Side chains at a nanobody interface with yeast TCA17

An asparagine on a helix of TCA17, a TRAPP-associated protein from Saccharomyces cerevisiae, lies where the first and third binding loops (CDR1 and CDR3) of a designed nanobody converge. The rest of the site mixes hydrophobic and charged side chains from helices, strands and loops. Every structure here is modeled, so read each effect on binding as a prediction rather than a measurement.

Target sequence: MSLRPCFVSLIDESDKPILIYVPNEAENEMNDVLKYNVLSNISLDYFESALVEWHSLDSKPLLKSIFQLEGVSVFAMLIKQTGLKIVIGFEQKSLSGADDEFEAINQIFETVRKIYIRVKCNPLLVSGDEKSIIKSLERKFDELFISTEVEL

Starting nanobody: EVQLVESGGRLVRTGGSLRLSCAASGSTFSIKYMGWFRQAPGKEREVVALIASDGDYTWHADFVKGRFTISRDNAKNTVYLQMNSLKPEDTAVYYCAAGLYYNVKLYWGQGTQVTVSS

Predicted structure:
Amino acid sequence: MSLRPCFVSLIDESDKPILIYVPNEAENEMNDVLKYNVLSNISLDYFESALVEWHSLDSKPLLKSIFQLEGVSVFAMLIKQTGLKIVIGFEQKSLSGADDEFEAINQIFETVRKIYIRVKCNPLLVSGDEKSIIKSLERKFDELFISTEVEL
Amino acid sequence: EVQLVESGGRLVRTGGSLRLSCAASGSTFSIKYMGWFRQAPGKEREVVALIASDGDYTWHADFVKGRFTISRDNAKNTVYLQMNSLKPEDTAVYYCAAGLYYNVKLYWGQGTQVTVSS
Repeated sequence: MSLRPCFVSLIDESDKPILIYVPNEAENEMNDVLKYNVLSNISLDYFESALVEWHSLDSKPLLKSIFQLEGVSVFAMLIKQTGLKIVIGFEQKSLSGADDEFEAINQIFETVRKIYIRVKCNPLLVSGDEKSIIKSLERKFDELFISTEVEL
Repeated sequence: EVQLVESGGRLVRTGGSLRLSCAASGSTFSIKYMGWFRQAPGKEREVVALIASDGDYTWHADFVKGRFTISRDNAKNTVYLQMNSLKPEDTAVYYCAAGLYYNVKLYWGQGTQVTVSS
């Protein structure tokens, strides 16, 4: 997968931020991390819109392109069963606009959703410690989004 | 639980300067960052500048870099927007906003009108 997000945000059913993941955060300017944080916050208004259908007739979650701001295209998905909100941003200059690109983005969302479920439901993570869950998510997202190299 | 009060908006001529203030009250320990947005008539609200509560990190939109500077006074729970070299295109309602550690919802002030005349 050559398409890489600039941020991934996971928000729980109570609008509490679980994680705002920025690939290669140590290499990014912290100033850009502020931008990604605000884009995640702005996205919440779109989940509350009565005009947006977040699920198909068969209850499958629907991927939405919700806005573009400051060179970032922001997409969102609501998981009705758990109330999980997934928000992922992509640099506009990295998007081609091809028809198969939306499906590629959808596959990224489904992979992020699966990673979250696997980590959250892992019985080996002690006491549901928030810090351990966050670290495990960060590691798996690094493997997914940064690992263009052969893992050793 | 967080309340934001903006002040300082007024009419100013092109090339002039203006400083906006935003005082935060209530559960201010919960604030992760604060910032300024603006909305001109007929346009979408856009982010202008951001400042982290617990660091020296700031972010400024490209359209204001070199002209606007966000800063804060931690003792007063107040953020400022110093606006220099003002242009008619800067005419807008300026809104203060706060992002929290434990809730993704943004908190907004009521806005302050800035008008830049030619």

That asparagine is target Asn41. Each trial makes one mutation in the nanobody and compares the result with the running best, initially the starting design.

Trial 1 changes leucine 106 to asparagine in CDR3, where the leucine rests against target Asn41. The variant ranks far lower and is dropped. It has no reliable bound model, so a need for nonpolar packing here is only an inference.

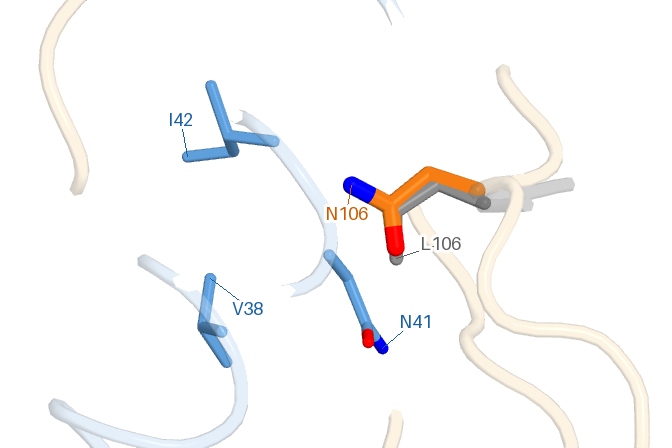
Leucine 106 (gray) to asparagine (orange), with target Val38, Asn41 and Ile42 in blue. Each close-up shows one of several predicted models, with close polar atoms joined by dashes; the text goes by what most predictions agree on, which may be fewer bonds.

Trial 2 changes valine 104 to serine in CDR3. The valine touches target Ile11, Asp15, Pro17, Asn41 and Leu44, and its backbone hydrogen-bonds to Asp15 and Asn41. Predicted binding is improved, and Ser104 enters the running best. Serine keeps those backbone bonds and the contacts with Ile11 and Leu44, and adds a hydrogen bond to the Asp15 backbone. A polar group may suit a spot so close to the target's main chain.

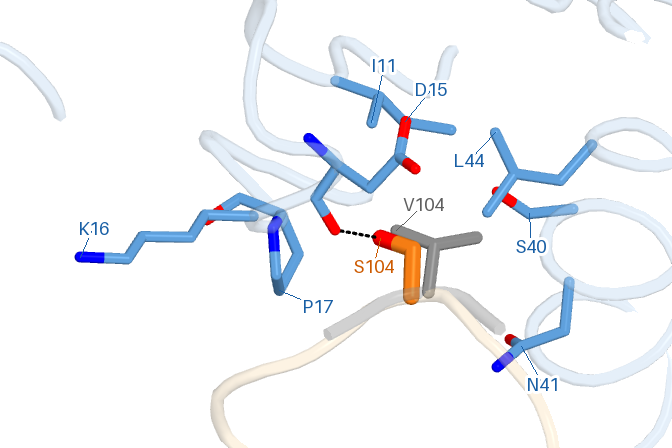
Valine 104 to serine, with target Ile11, Asp15, Asn41 and Leu44.

Trial 3 changes asparagine 103 to serine, at a CDR3 position that grazes target loop residues Asp15 and Pro17. The variant is predicted to bind worse and is discarded. Serine's own contacts are also faint, but binder Phe37 leaves target Val38, Ser104 loses its side-chain bond to target Asp15, and Lys105 loses a salt bridge to target Glu48. The cost may therefore be indirect.

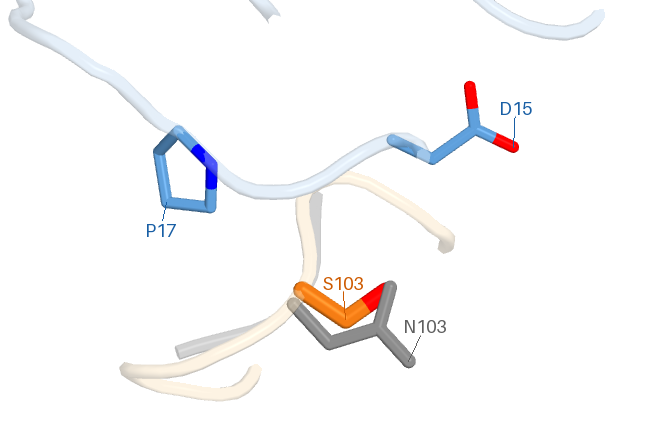
Asparagine 103 to serine, beside target Asp15 and Pro17.

Trial 4 changes lysine 105 to arginine, replacing the CDR3 partner of target Glu48. This design ranks slightly higher and becomes the running best. Arginine forms salt bridges with both target Asp15 and Glu48 and lies against Leu44. Its broad, positively charged guanidinium group probably spans the acids more easily than lysine's amine.

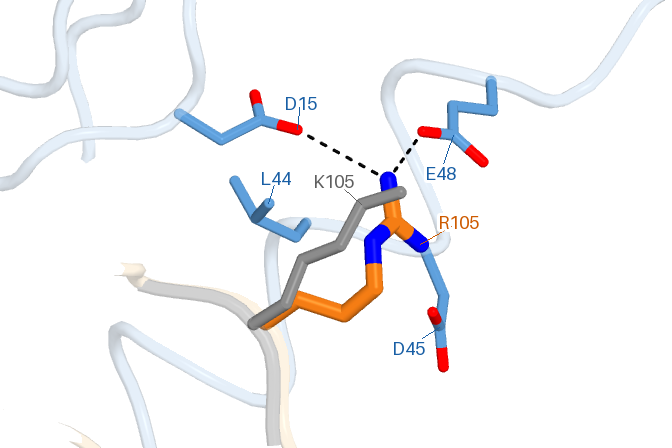
Lysine 105 to arginine, with target Asp15, Leu44, Asp45 and Glu48.

Trial 5 changes tyrosine 57 to isoleucine in CDR2, where the ring leans on target Met30. Predicted binding is essentially unchanged, so tyrosine stays. Isoleucine reaches target Asn31 and Leu34 as well as Met30, and binder Arg105 gains a salt bridge to target Asp45. Extra contacts need not raise a design's rank.

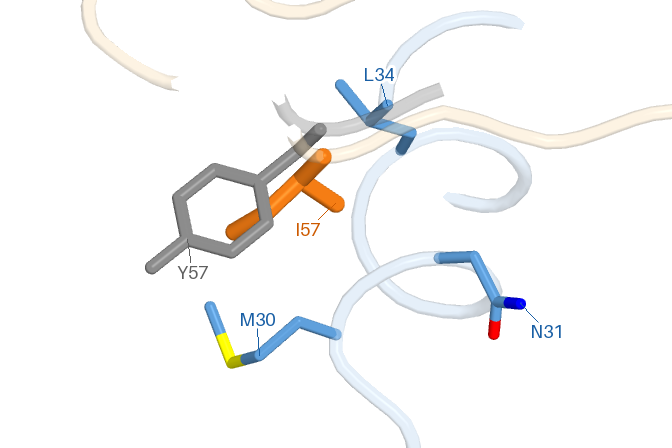
Tyrosine 57 to isoleucine, near target Met30, Asn31 and Leu34.

Trial 6 changes asparagine 103 to threonine. In the running best, the asparagine only brushes target Asp15, Pro17 and Asn41. The variant is predicted to bind better, and Thr103 is carried forward. Threonine brushes the same residues plus Lys16, while binder Ser104 loses its side-chain bond to target Asp15, so the contacts do not explain the gain. Threonine branches next to the backbone, unlike asparagine or serine, and might steady the loop.

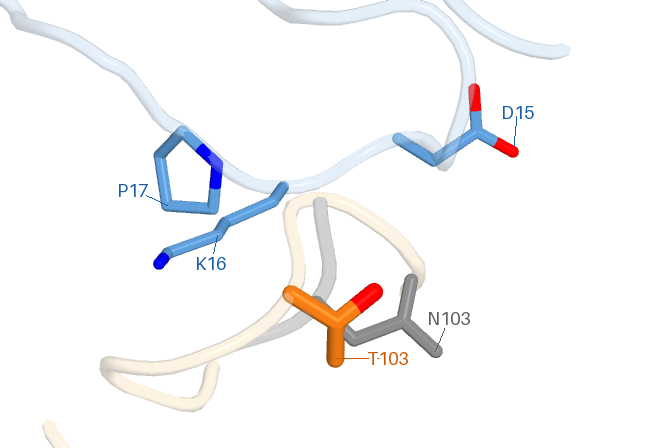
Asparagine 103 to threonine, beside target Asp15, Lys16 and Pro17.

Trial 7 changes serine 104 to asparagine. The serine sits against target Ile11 and Leu44, with backbone bonds to Asp15 and Asn41. The designs rank about level, and serine is retained. Asparagine preserves these interactions and adds hydrogen bonds to target Ser40, which suggests that either modestly sized polar residue fits.

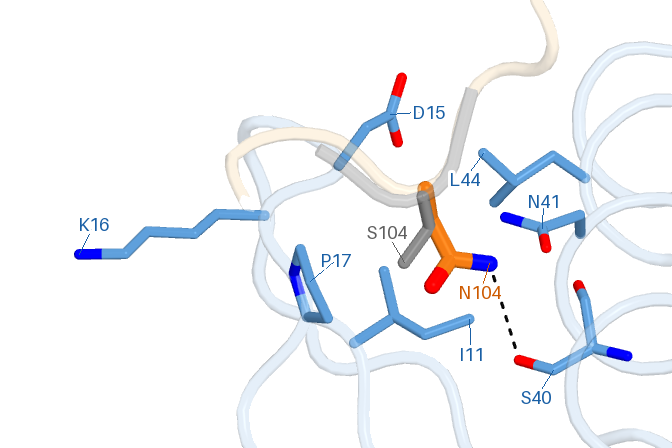
Serine 104 to asparagine, with target Ile11, Asp15, Ser40, Asn41 and Leu44.

Trial 8 changes tyrosine 57 to lysine, again at the contact with target Met30. The rank hardly moves, and the running best stands. Lysine also touches Met30, perhaps because its hydrocarbon stem can substitute for the ring.

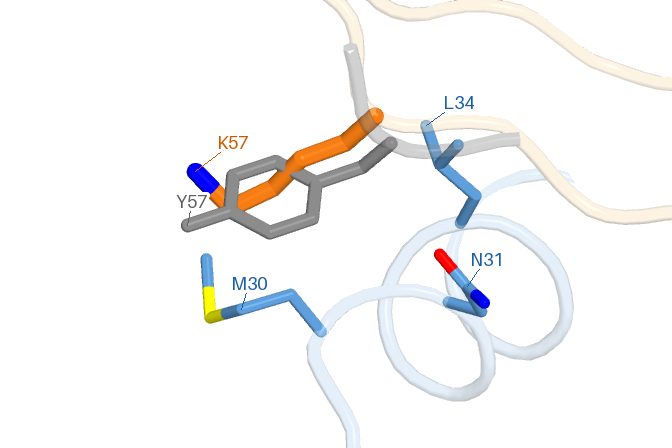
Tyrosine 57 to lysine, near target Met30, Asn31 and Leu34.

Trial 9 changes lysine 32 to glutamine in CDR1, where the lysine hydrogen-bonds to target Asn37. Predicted binding is about the same, and lysine remains. Glutamine bonds to Asn37 too, so a hydrogen-bonding group seems sufficient without the charge.

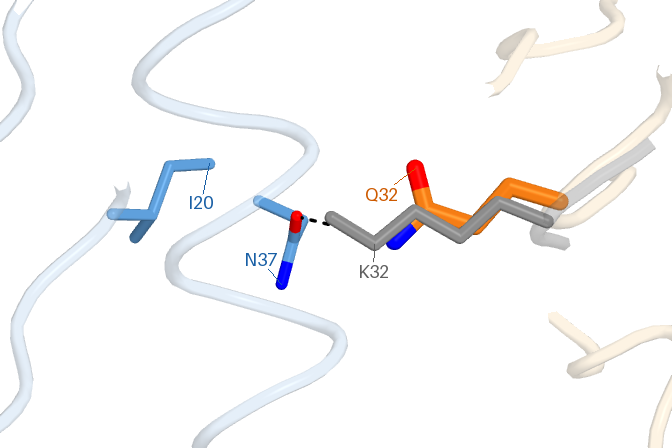
Lysine 32 to glutamine, with target Ile20 and Asn37.

Trial 10 changes tyrosine 102 to leucine, at a CDR3 position that skims target Lys16 and Pro17. The variant is slightly inferior by the score and is set aside. Leucine skims the same pair, but among other shifts, binder Arg105 loses its packing against target Asp15 and Leu44. The ring may help position the loop.

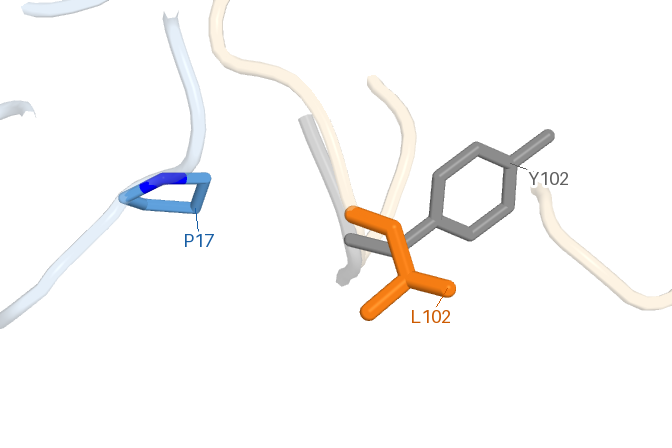
Tyrosine 102 to leucine, beside target Pro17.

Trial 11 changes arginine 105 to valine. The arginine pairs with target Asp15 and Glu48 and lies against Leu44. Predicted binding is sharply reduced, so arginine stays. The modeling finds no dependable placement for this variant, plausibly because a short, uncharged side chain cannot form either salt bridge.

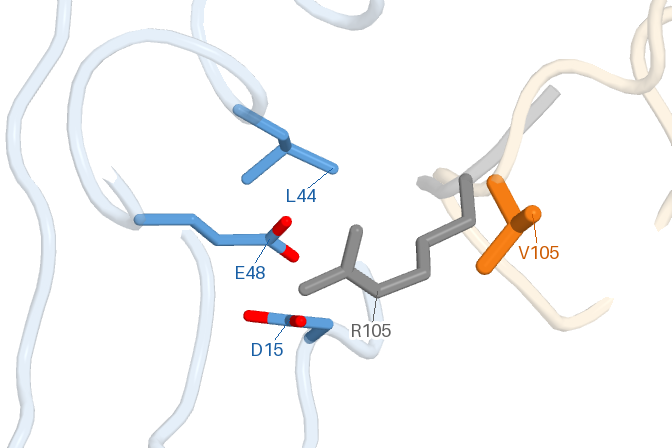
Arginine 105 to valine, with target Asp15, Leu44 and Glu48.

Trial 12 changes tyrosine 57 to threonine, where the ring meets target Met30. The variant scores much like the running best and is not adopted. Threonine still touches Met30, although binder Thr58 loses its backbone hydrogen bond to target Asn31. This contact with methionine appears to accept quite different side chains.

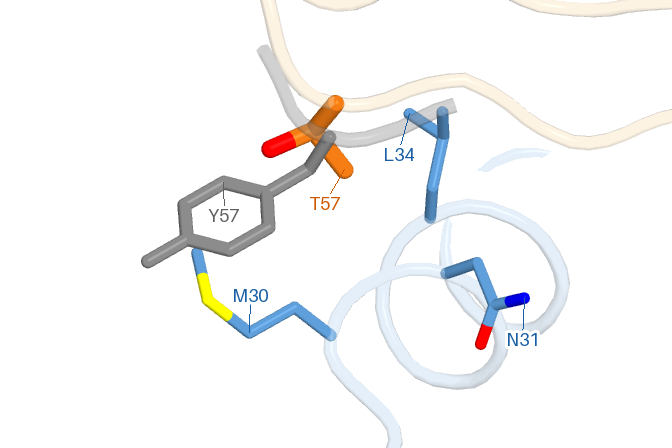
Tyrosine 57 to threonine, near target Met30, Asn31 and Leu34.

Trial 13 changes threonine 58 to lysine, at the CDR2 residue whose backbone bonds to target Asn31. Predicted binding is effectively unchanged, and threonine is kept. Lysine makes only glancing contact with target Asn31 and Leu34, again suggesting that the backbone bond is dispensable.

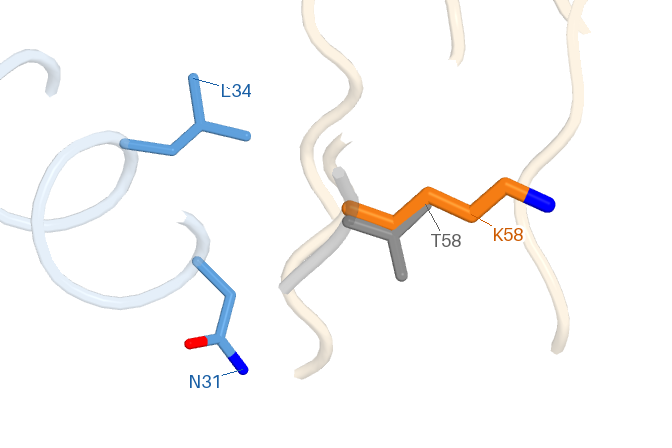
Threonine 58 to lysine, beside target Asn31 and Leu34.

Trial 14 changes leucine 50 to glutamine in CDR2, where leucine sits against the target's helical Leu34 and Val38. The two designs rank alike, and leucine stays. Glutamine keeps both contacts while binder Val47 gains others with target Ile42 and Leu69. Filling the space may matter more here than being strictly nonpolar.

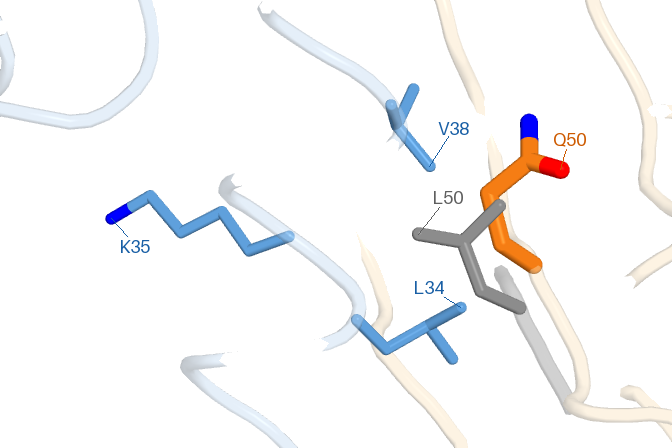
Leucine 50 to glutamine, with target Leu34, Lys35 and Val38.

Trial 15 changes tryptophan 59 to glutamate in CDR2, where the indole ring lies against target Lys35 and Glu70. The variant is predicted to bind far worse and is rejected. No trustworthy bound arrangement emerges. Losing the broad ring is a likely cause, and a negative charge near Glu70 could add repulsion.

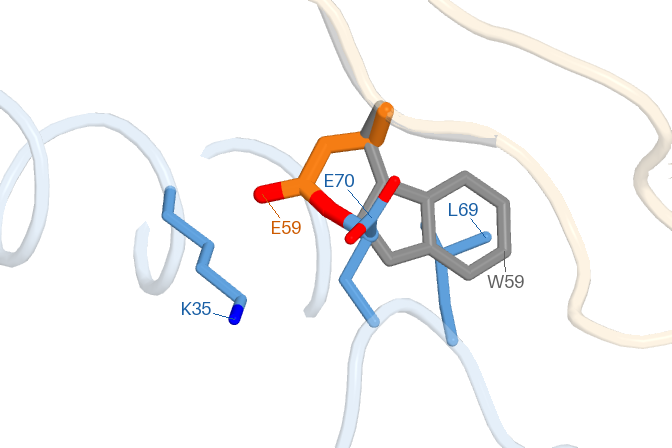
Tryptophan 59 to glutamate, with the old binder laid onto the new pose near target Lys35, Leu69 and Glu70.

Trial 16 changes arginine 105 to asparagine, at the position contacting target Asp15, Leu44 and Glu48. It ranks far lower, leaving the running best in place. The bound model is too uncertain to read, but polarity alone apparently cannot replace length and positive charge.

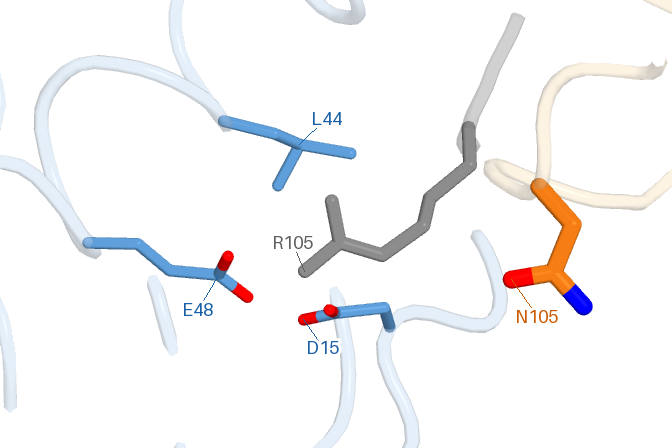
Arginine 105 to asparagine, with target Asp15, Leu44 and Glu48.

Trial 17 changes tryptophan 59 to threonine, at the contact with target Lys35 and Glu70. The variant is far inferior by the score, and tryptophan is retained. Threonine touches target Leu69 and hydrogen-bonds to Glu70, but the nanobody shifts. Its Lys32 switches from target Asn37 to Asn41, and its Tyr33 loses both contact with target Leu34 and the hydrogen bond to Asn41. Since a neutral replacement also fares badly, the large ring probably helps set the binder's orientation.

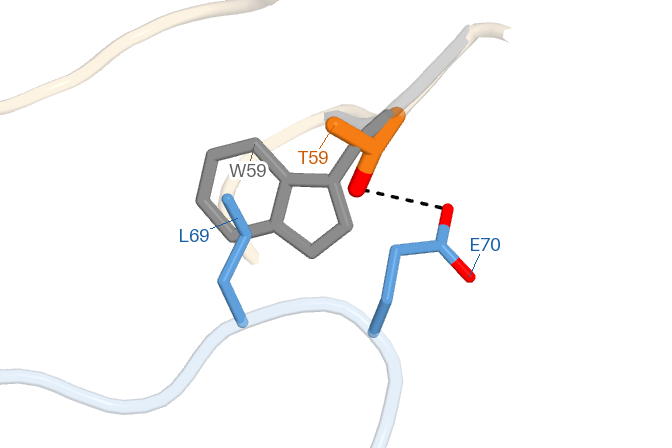
Tryptophan 59 to threonine, with the old binder laid onto the new pose near target Leu69 and Glu70.

The best design overall combines asparagine 103 to threonine, valine 104 to serine and lysine 105 to arginine. It ranks far higher than the start, and its interface is predicted with confidence.

Final nanobody: EVQLVESGGRLVRTGGSLRLSCAASGSTFSIKYMGWFRQAPGKEREVVALIASDGDYTWHADFVKGRFTISRDNAKNTVYLQMNSLKPEDTAVYYCAAGLYYTSRLYWGQGTQVTVSS

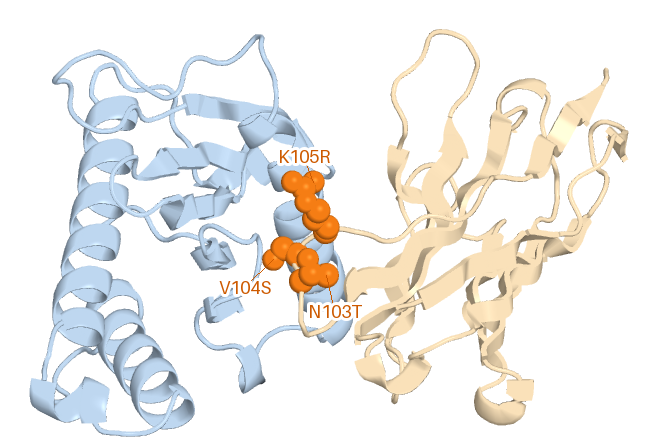
The whole final complex, with the target pale blue, the binder pale orange and side chains that differ from the start as orange spheres.

Against this target, the predictions favor a long, positive side chain at binder position 105, with arginine slightly ahead of lysine, facing target Asp15 and Glu48. They also favor tryptophan at 59 against target Lys35 and Glu70, and leucine over asparagine at 106 beside target Asn41. Position 104 does better with serine or asparagine than with valine, while its backbone bonds to target Asp15 and Asn41. Threonine is preferred at 103, and tyrosine slightly at 102, possibly for loop shape.

Binder Tyr33 and Phe37 cover the target's helical surface, though neither is tested by mutation, and positions 32, 50, 57 and 58 tolerate the replacements tried. The predictions argue most strongly against short, neutral residues at 105, smaller polar or acidic residues at 59, and asparagine at 106.